The binder covered a largely helical surface of a helix-turn-helix conjugative transposon-like domain-containing protein from Bacillaceae. On that surface, hydrophobic side chains lay among charged ones, with loop residues completing the site.

Target sequence: MTTLYKLIERVKKDDEKAVEELLQRLSPKVKSAAQAACASEREDIKQELNVKIVQAAKKFSFEYTPGFWETVLKEGQQKQ

The starting design, a 71-residue minibinder, met the target with its first two helices and the loop between them.

Starting sequence: STPRERGIMQFIRFFRETALGARLSSAMKIILFNILIEIIEEADEEKGGPLTDAEKRILDEARAAFRRLVQ

Predicted structure:
Amino acid sequence: MTTLYKLIERVKKDDEKAVEELLQRLSPKVKSAAQAACASEREDIKQELNVKIVQAAKKFSFEYTPGFWETVLKEGQQKQ
Amino acid sequence: STPRERGIMQFIRFFRETALGARLSSAMKIILFNILIEIIEEADEEKGGPLTDAEKRILDEARAAFRRLVQ
Repeated sequence: MTTLYKLIERVKKDDEKAVEELLQRLSPKVKSAAQAACASEREDIKQELNVKIVQAAKKFSFEYTPGFWETVLKEGQQKQ
Repeated sequence: STPRERGIMQFIRFFRETALGARLSSAMKIILFNILIEIIEEADEEKGGPLTDAEKRILDEARAAFRRLVQ
């Protein structure tokens, strides 16, 4: 079983299969969330959830680079 | 605060921004944010062991604060 930590590490390296595996791993939660919407909106909502999940996972990738936490904790060193 | 606590707070900040930016209703933004928080919990536990009570409280407060923010 691939852990979420290991999947995120592979997403940090732009591994397209890891992105697919991450979204498959979370698909029950995404499907359950989309069931709250009317049927005509479910696919759009699932797509938006998936896009945002991938965006969030890629931010994990940036936050594991060397020196990141020291920069963020100083706050004044965090640049765009 | 510990390094893991600081990392969790930073992930909460980024995930809050990500969920707020979604083209979703407030109810769906709350669900998205909760999914993102579960990712923090699972990934940090896999890497560094069970979350402490302080870390769990930080995550619980983040869920509650996000719900208030979007209502």

All structures were modeled, and every effect on binding is a computed estimate that no experiment has checked. Each round mutated the binder and compared the result with the baseline, the best design up to that point.

Round 1 tested E46S in the second helix. The glutamate lay against target T3 and L4 and hydrogen-bonded to the backbone of L4 and Y5. The variant came out far behind in the prediction. It could not be placed reliably on the target, possibly because serine lacks the reach and charge to hold those backbone groups.

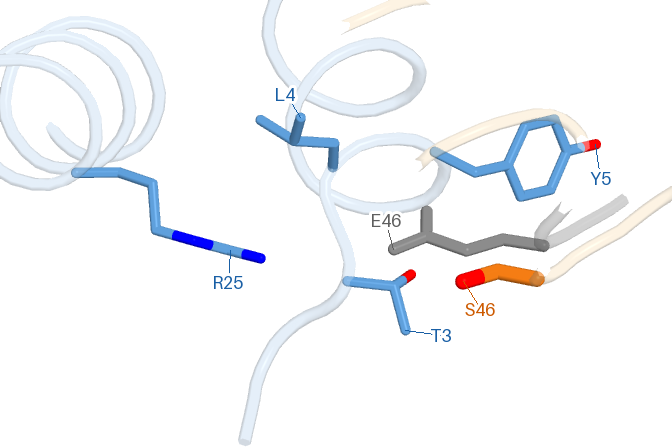
E46S overlaid on the earlier pose, with the old side chain gray, the new one orange, and target T3, L4, Y5 and R25 blue. These views use one predicted model apiece and draw its polar contacts as dashes; the description keeps to bonds found in a majority of the models.

Round 2 made E42Y one turn away, where the glutamate touched target L4 and formed a salt bridge with R25. This mutation was expected to reduce affinity. Tyrosine kept the L4 contact, but the binder shifted, and losing the charge pair was the likely cost.

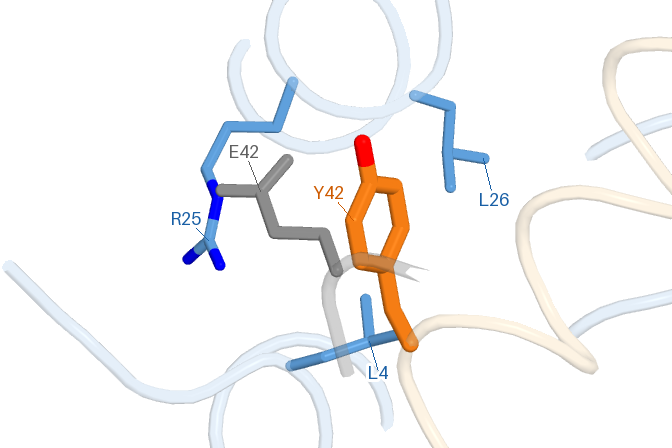
E42Y beside target L4, R25 and L26.

Round 3 introduced G21D at the end of the first helix, where glycine only grazed target E48 and K52. The variant underperformed badly in silico, and no dependable binding pose emerged. Aspartate may have been repelled by target E48, or strained a turn suited to glycine.

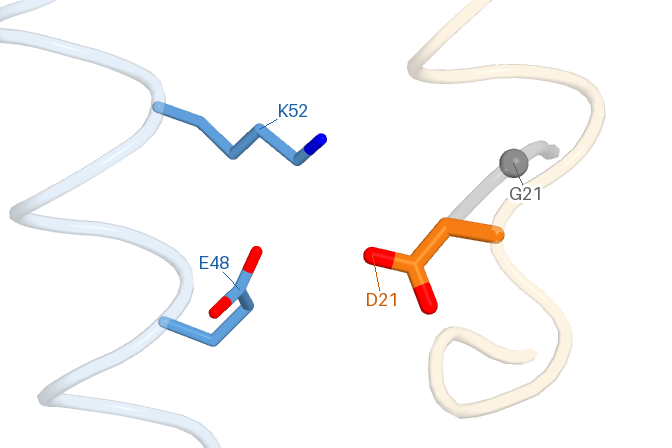
G21D near target E48 and K52.

Round 4 tried F14I in the first helix, replacing a ring that rested on target K59 and E63. The variant came out ahead in the prediction and became the baseline. Isoleucine kept only the K59 contact, suggesting that this charged patch had little use for a large aromatic group.

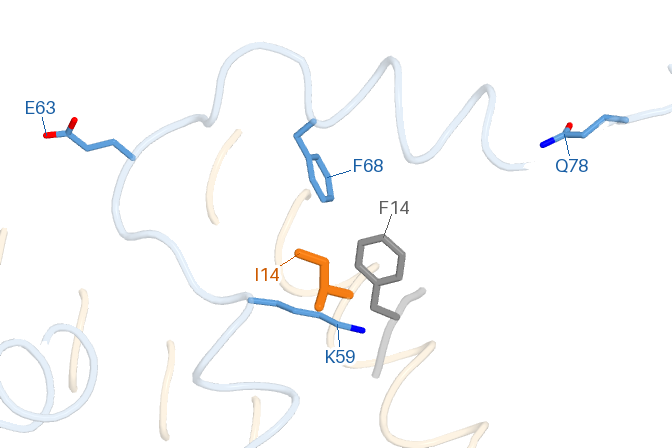
F14I with target K59, E63, F68 and Q78.

Round 5 combined F11Y and L24K. Binder F11, in the first helix, touched target F60 and S61, while L24, in the loop, touched target I45 and E48. The pair was expected to reduce affinity sharply and was dropped. Tyrosine hydrogen-bonded to the backbone of target S61 and F62 but left F60, and lysine gave up I45 while forming a salt bridge with target D44. The backbone hydrogen bond from binder R23 to target E48 also disappeared. Lost hydrophobic packing may have outweighed the polar gains, though neither mutation could be blamed alone.

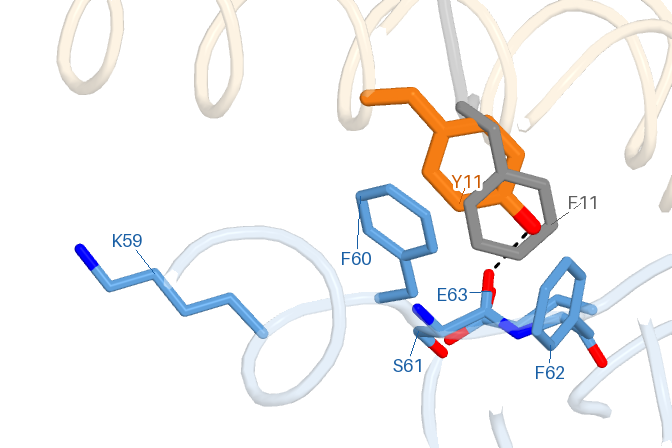
F11Y with target F60, S61, F62 and their neighbors.

Round 6 paired I14T with D44M. The isoleucine leaned on target K59, and the aspartate, in the second helix, just brushed target F62. The variant outperformed the baseline in silico, and both mutations were carried forward. Threonine still met K59 and methionine still hardly reached F62, so the contacts neither explained the gain nor assigned it to one mutation.

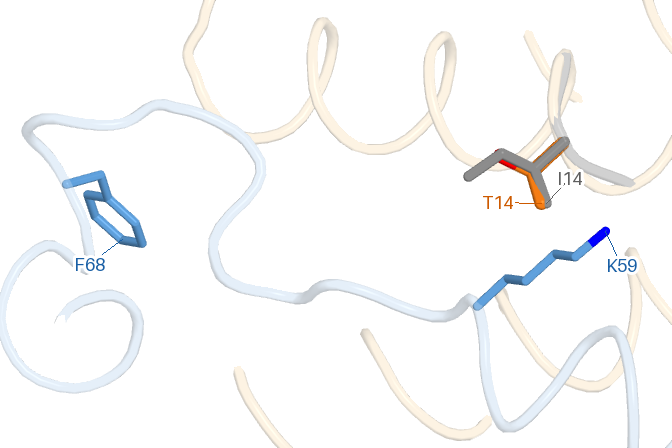
I14T with target K59 and F68.

Round 7 made T18W and I39M, one in each interface helix. The threonine contacted target K52, and the isoleucine target L26 and F60. This combination fell far behind in the prediction. Tryptophan spread over target K52, Q55, A56 and K59, while methionine touched I8 and L26 but not F60. Binder T14 and A22 lost their contacts with target K59 and K52, respectively. Crowding was plausible, but the two effects could not be separated.

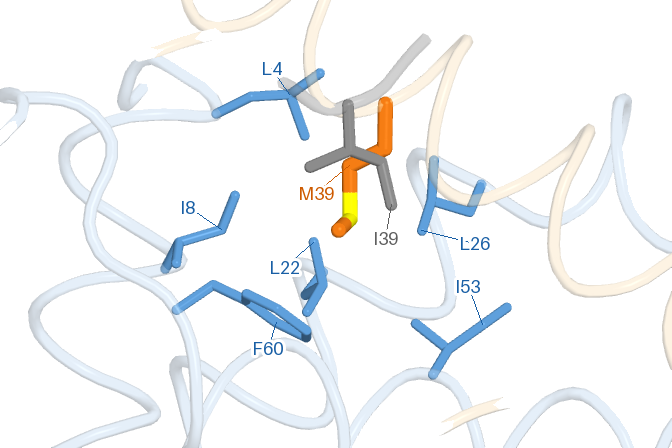
I39M among target residues including I8, L26 and F60.

Round 8 tested A22G in the loop, where alanine sat against target E48 and K52. The variant underperformed in silico. Glycine scarcely reached either residue, and binder L24 lost target I45. The methyl group probably supplied packing and helped steady the loop.

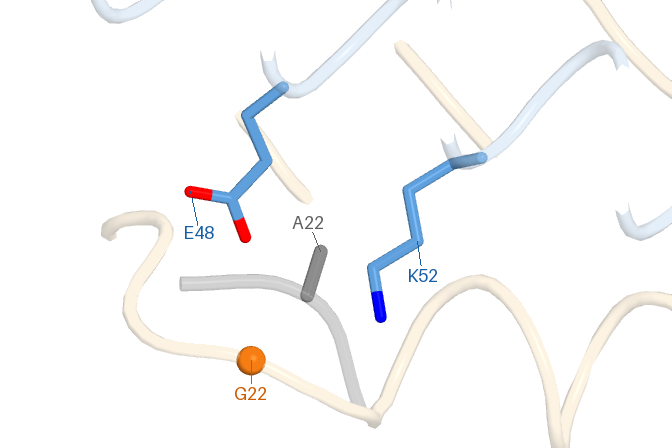
A22G beside target E48 and K52.

Round 9 placed I35W in the second helix, at a position touching target K29 and I53. It was expected to reduce affinity greatly. Tryptophan reached target K29, V30, A33 and L49, but binder I31, L36 and I39 lost their respective contacts with target A33, I53 and F60. The large ring seemed to gain its contacts at its neighbors' expense.

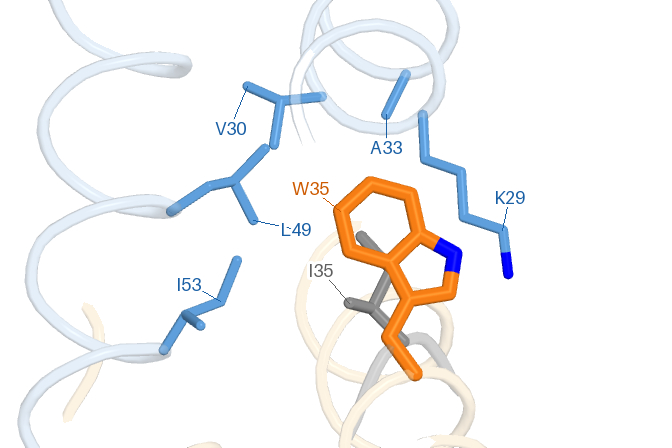
I35W with target K29, V30, A33, L49 and I53.

Round 10 tried R4F at a first-helix position with no consistent target contact. The variant came out far behind in the prediction. Phenylalanine found no lasting partner either, yet the binder shifted and several contacts changed, with binder F15 leaving target F60. The local contacts did not reveal why.

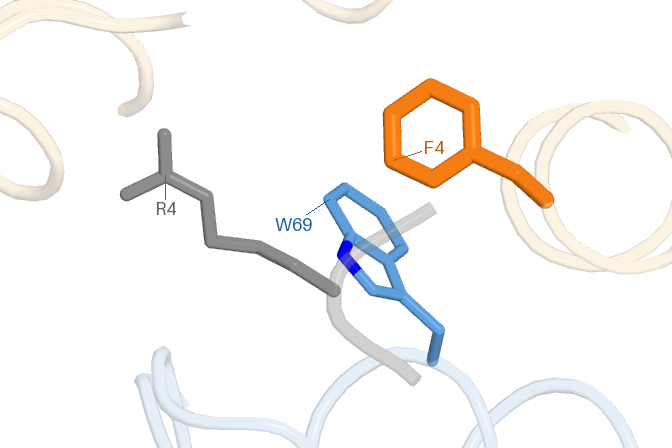
R4F with target W69, the old binder overlaid on the new pose.

Round 11 made F15Y in the first helix, where the ring lay on target A56 and F60. Predicted affinity was about unchanged, so the baseline kept phenylalanine. Tyrosine preserved both contacts and added a hydrogen bond to the A56 backbone, which perhaps only repaid the cost of taking its hydroxyl out of water.

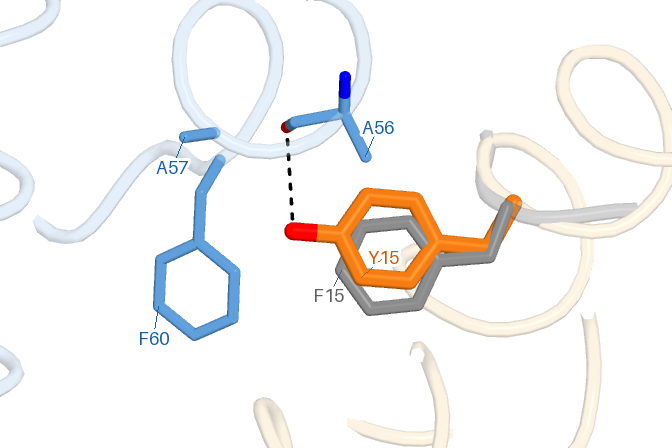
F15Y with target A56, A57 and F60.

Round 12 introduced E38D, shortening a second-helix glutamate that both packed against target K29 and paired with its charge. The variant finished level in the prediction and was not adopted. Aspartate lost the packing but kept the salt bridge, suggesting that the extra length mattered little.

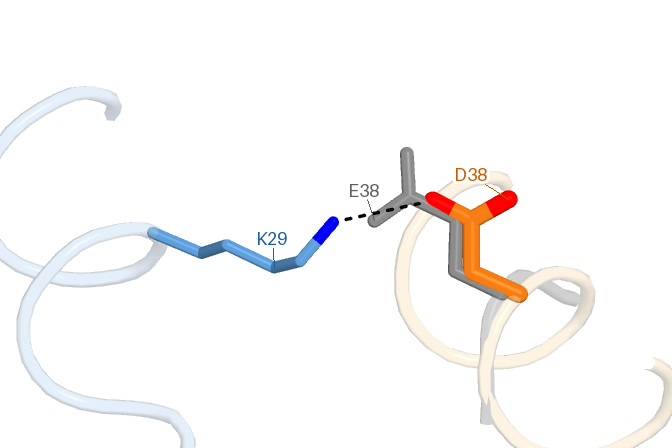
E38D facing target K29.

Round 13 tested E46D. In this baseline, the glutamate touched target T3 and L4, bonded to the backbone of L4 and Y5, and formed a salt bridge with R25. The two designs performed about equally in silico, and glutamate stayed. Aspartate lost the salt bridge and L4 packing but retained the backbone hydrogen bonds. Together with the serine result, this pointed to a carboxylate on the target backbone as the important feature.

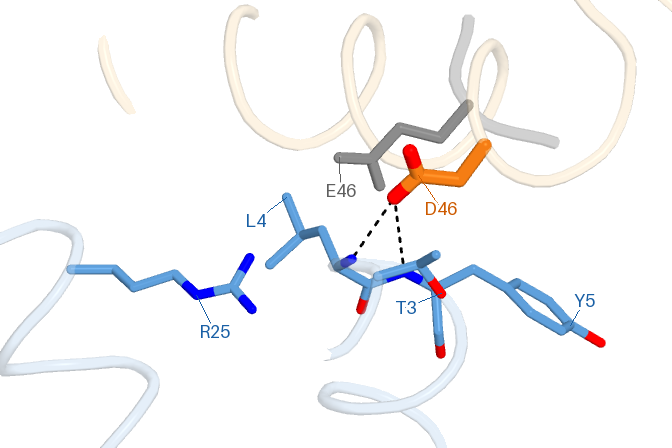
E46D with target T3, L4, Y5 and R25.

Round 14 made L36Y in the second helix, where leucine nestled against target I53 and A56. The variant underperformed by a wide margin in silico. Tyrosine kept A56, touched target K52 and hydrogen-bonded to its backbone, but lost I53. The longer, more polar side chain probably fitted this hydrophobic spot poorly.

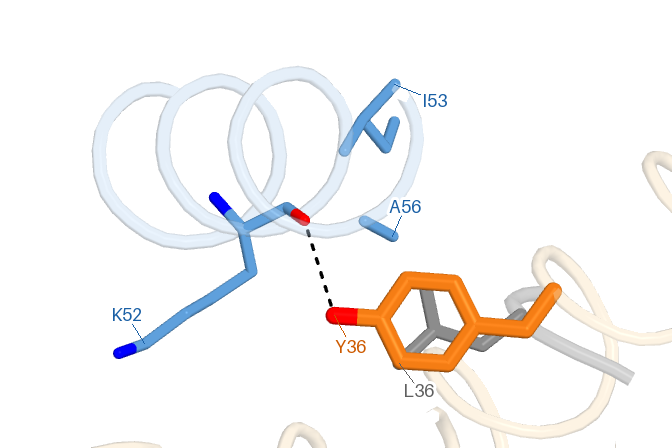
L36Y with target K52, I53 and A56.

Round 15 tried F11N, replacing a ring that now contacted target F60, S61 and F62. The mutation was expected to enhance affinity greatly and entered the baseline. Asparagine stayed on F60 and hydrogen-bonded to the S61 backbone, while binder T18 gained target A56 and binder I40 gained target F60. A compact polar side chain apparently could engage the target loop without leaving F60, as tyrosine had left it in round 5.

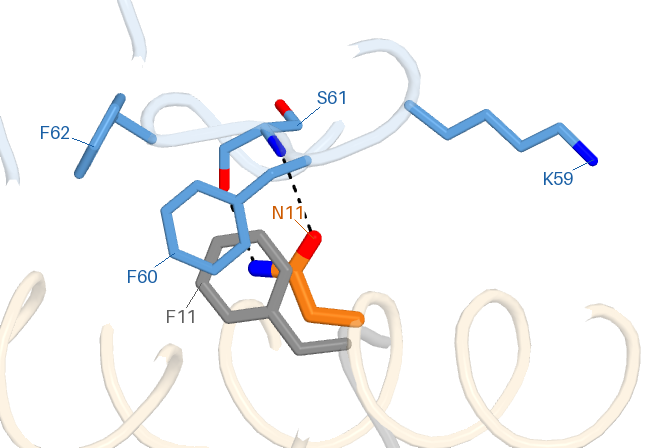
F11N with target K59, F60, S61 and F62.

Round 16 combined N11M and K47N. Binder N11 contacted target F60 and the S61 backbone, while K47, in the second helix, lay on target Y5 and F62 and hydrogen-bonded to Y5. The pair came out behind in the prediction. Methionine kept only F60, and the new asparagine only its packing on Y5. The missing hydrogen bonds were a likely cause, though either mutation or both could have been responsible.

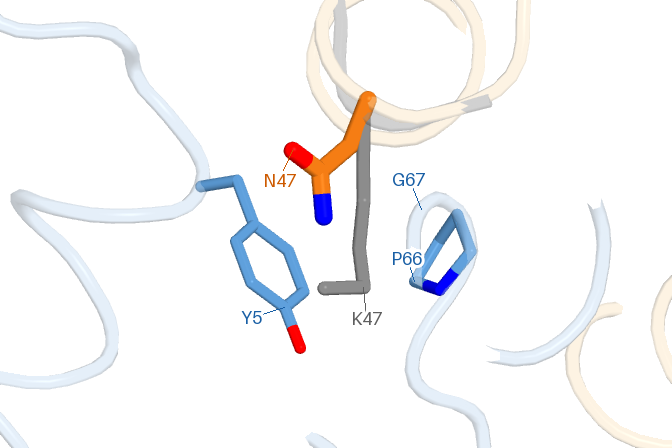
K47N with target Y5, P66 and G67, the old binder overlaid on the new pose.

Round 17 tested A22R in the loop, where alanine now rested on target K52. This was expected to reduce affinity severely. Arginine formed a salt bridge with target E48, but the binder took a different pose. Considered alongside glycine, the result suggested a space suited to a small side chain.

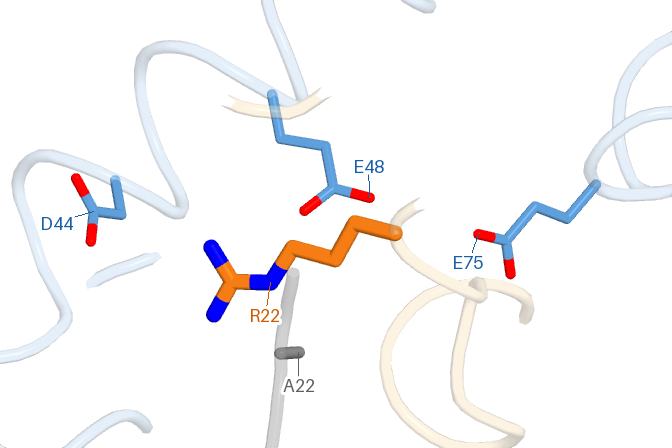
A22R with target D44, E48 and E75, the old binder overlaid on the new pose.

Round 18 made G7A in the first helix, where glycine made only glancing contact with target Y64. The variant roughly tied in the prediction, and the baseline stood. Alanine touched target E63 and binder M44 gained target F62, while binder P3 and T18 lost target Y64 and A56, respectively. These changes may have canceled out.

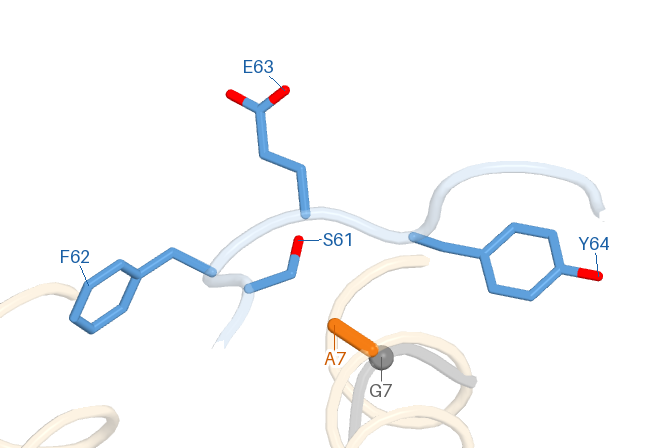
G7A with target S61, F62, E63 and Y64.

The best design overall was the baseline set in round 15. It differed from the start by F11N, F14T and D44M, and came out far ahead of it in the prediction, with a confidently modeled interface.

Final sequence: STPRERGIMQNIRTFRETALGARLSSAMKIILFNILIEIIEEAMEEKGGPLTDAEKRILDEARAAFRRLVQ

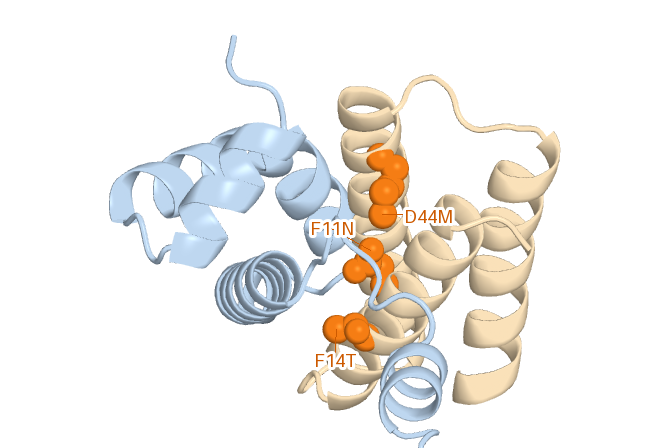
The whole final complex, with the target pale blue, the binder pale orange, and side chains that differ from the start as orange spheres.

Against this target, the predictions favored a hydrophobic center built from moderately sized side chains. Binder L32, I35, L36, I39 and I40 covered target L26, L49, I53, A56 and F60, and aromatic replacements at 35 or 36 fared much worse. Binder position 15 accepted either phenylalanine or tyrosine. The binder loop did best with glycine at 21 leading into alanine at 22, and it retained L24 against target I45.

Around that center, the predictions favored well-placed polar groups on the binder: asparagine at 11 for the target S61 backbone, glutamate at 42 for target R25, and either acidic residue at 38 for target K29 and at 46 for the backbone of target L4 and Y5. Position 14 did better with something smaller than phenylalanine, while the support for binder T14, L24, M44 and K47 came only from paired mutations. The changes to avoid were added bulk in the center, new charges in or beside the loop, and removal of the acids at 42 and 46. Even binder R4, with no regular partner on the target, was better kept than replaced by phenylalanine.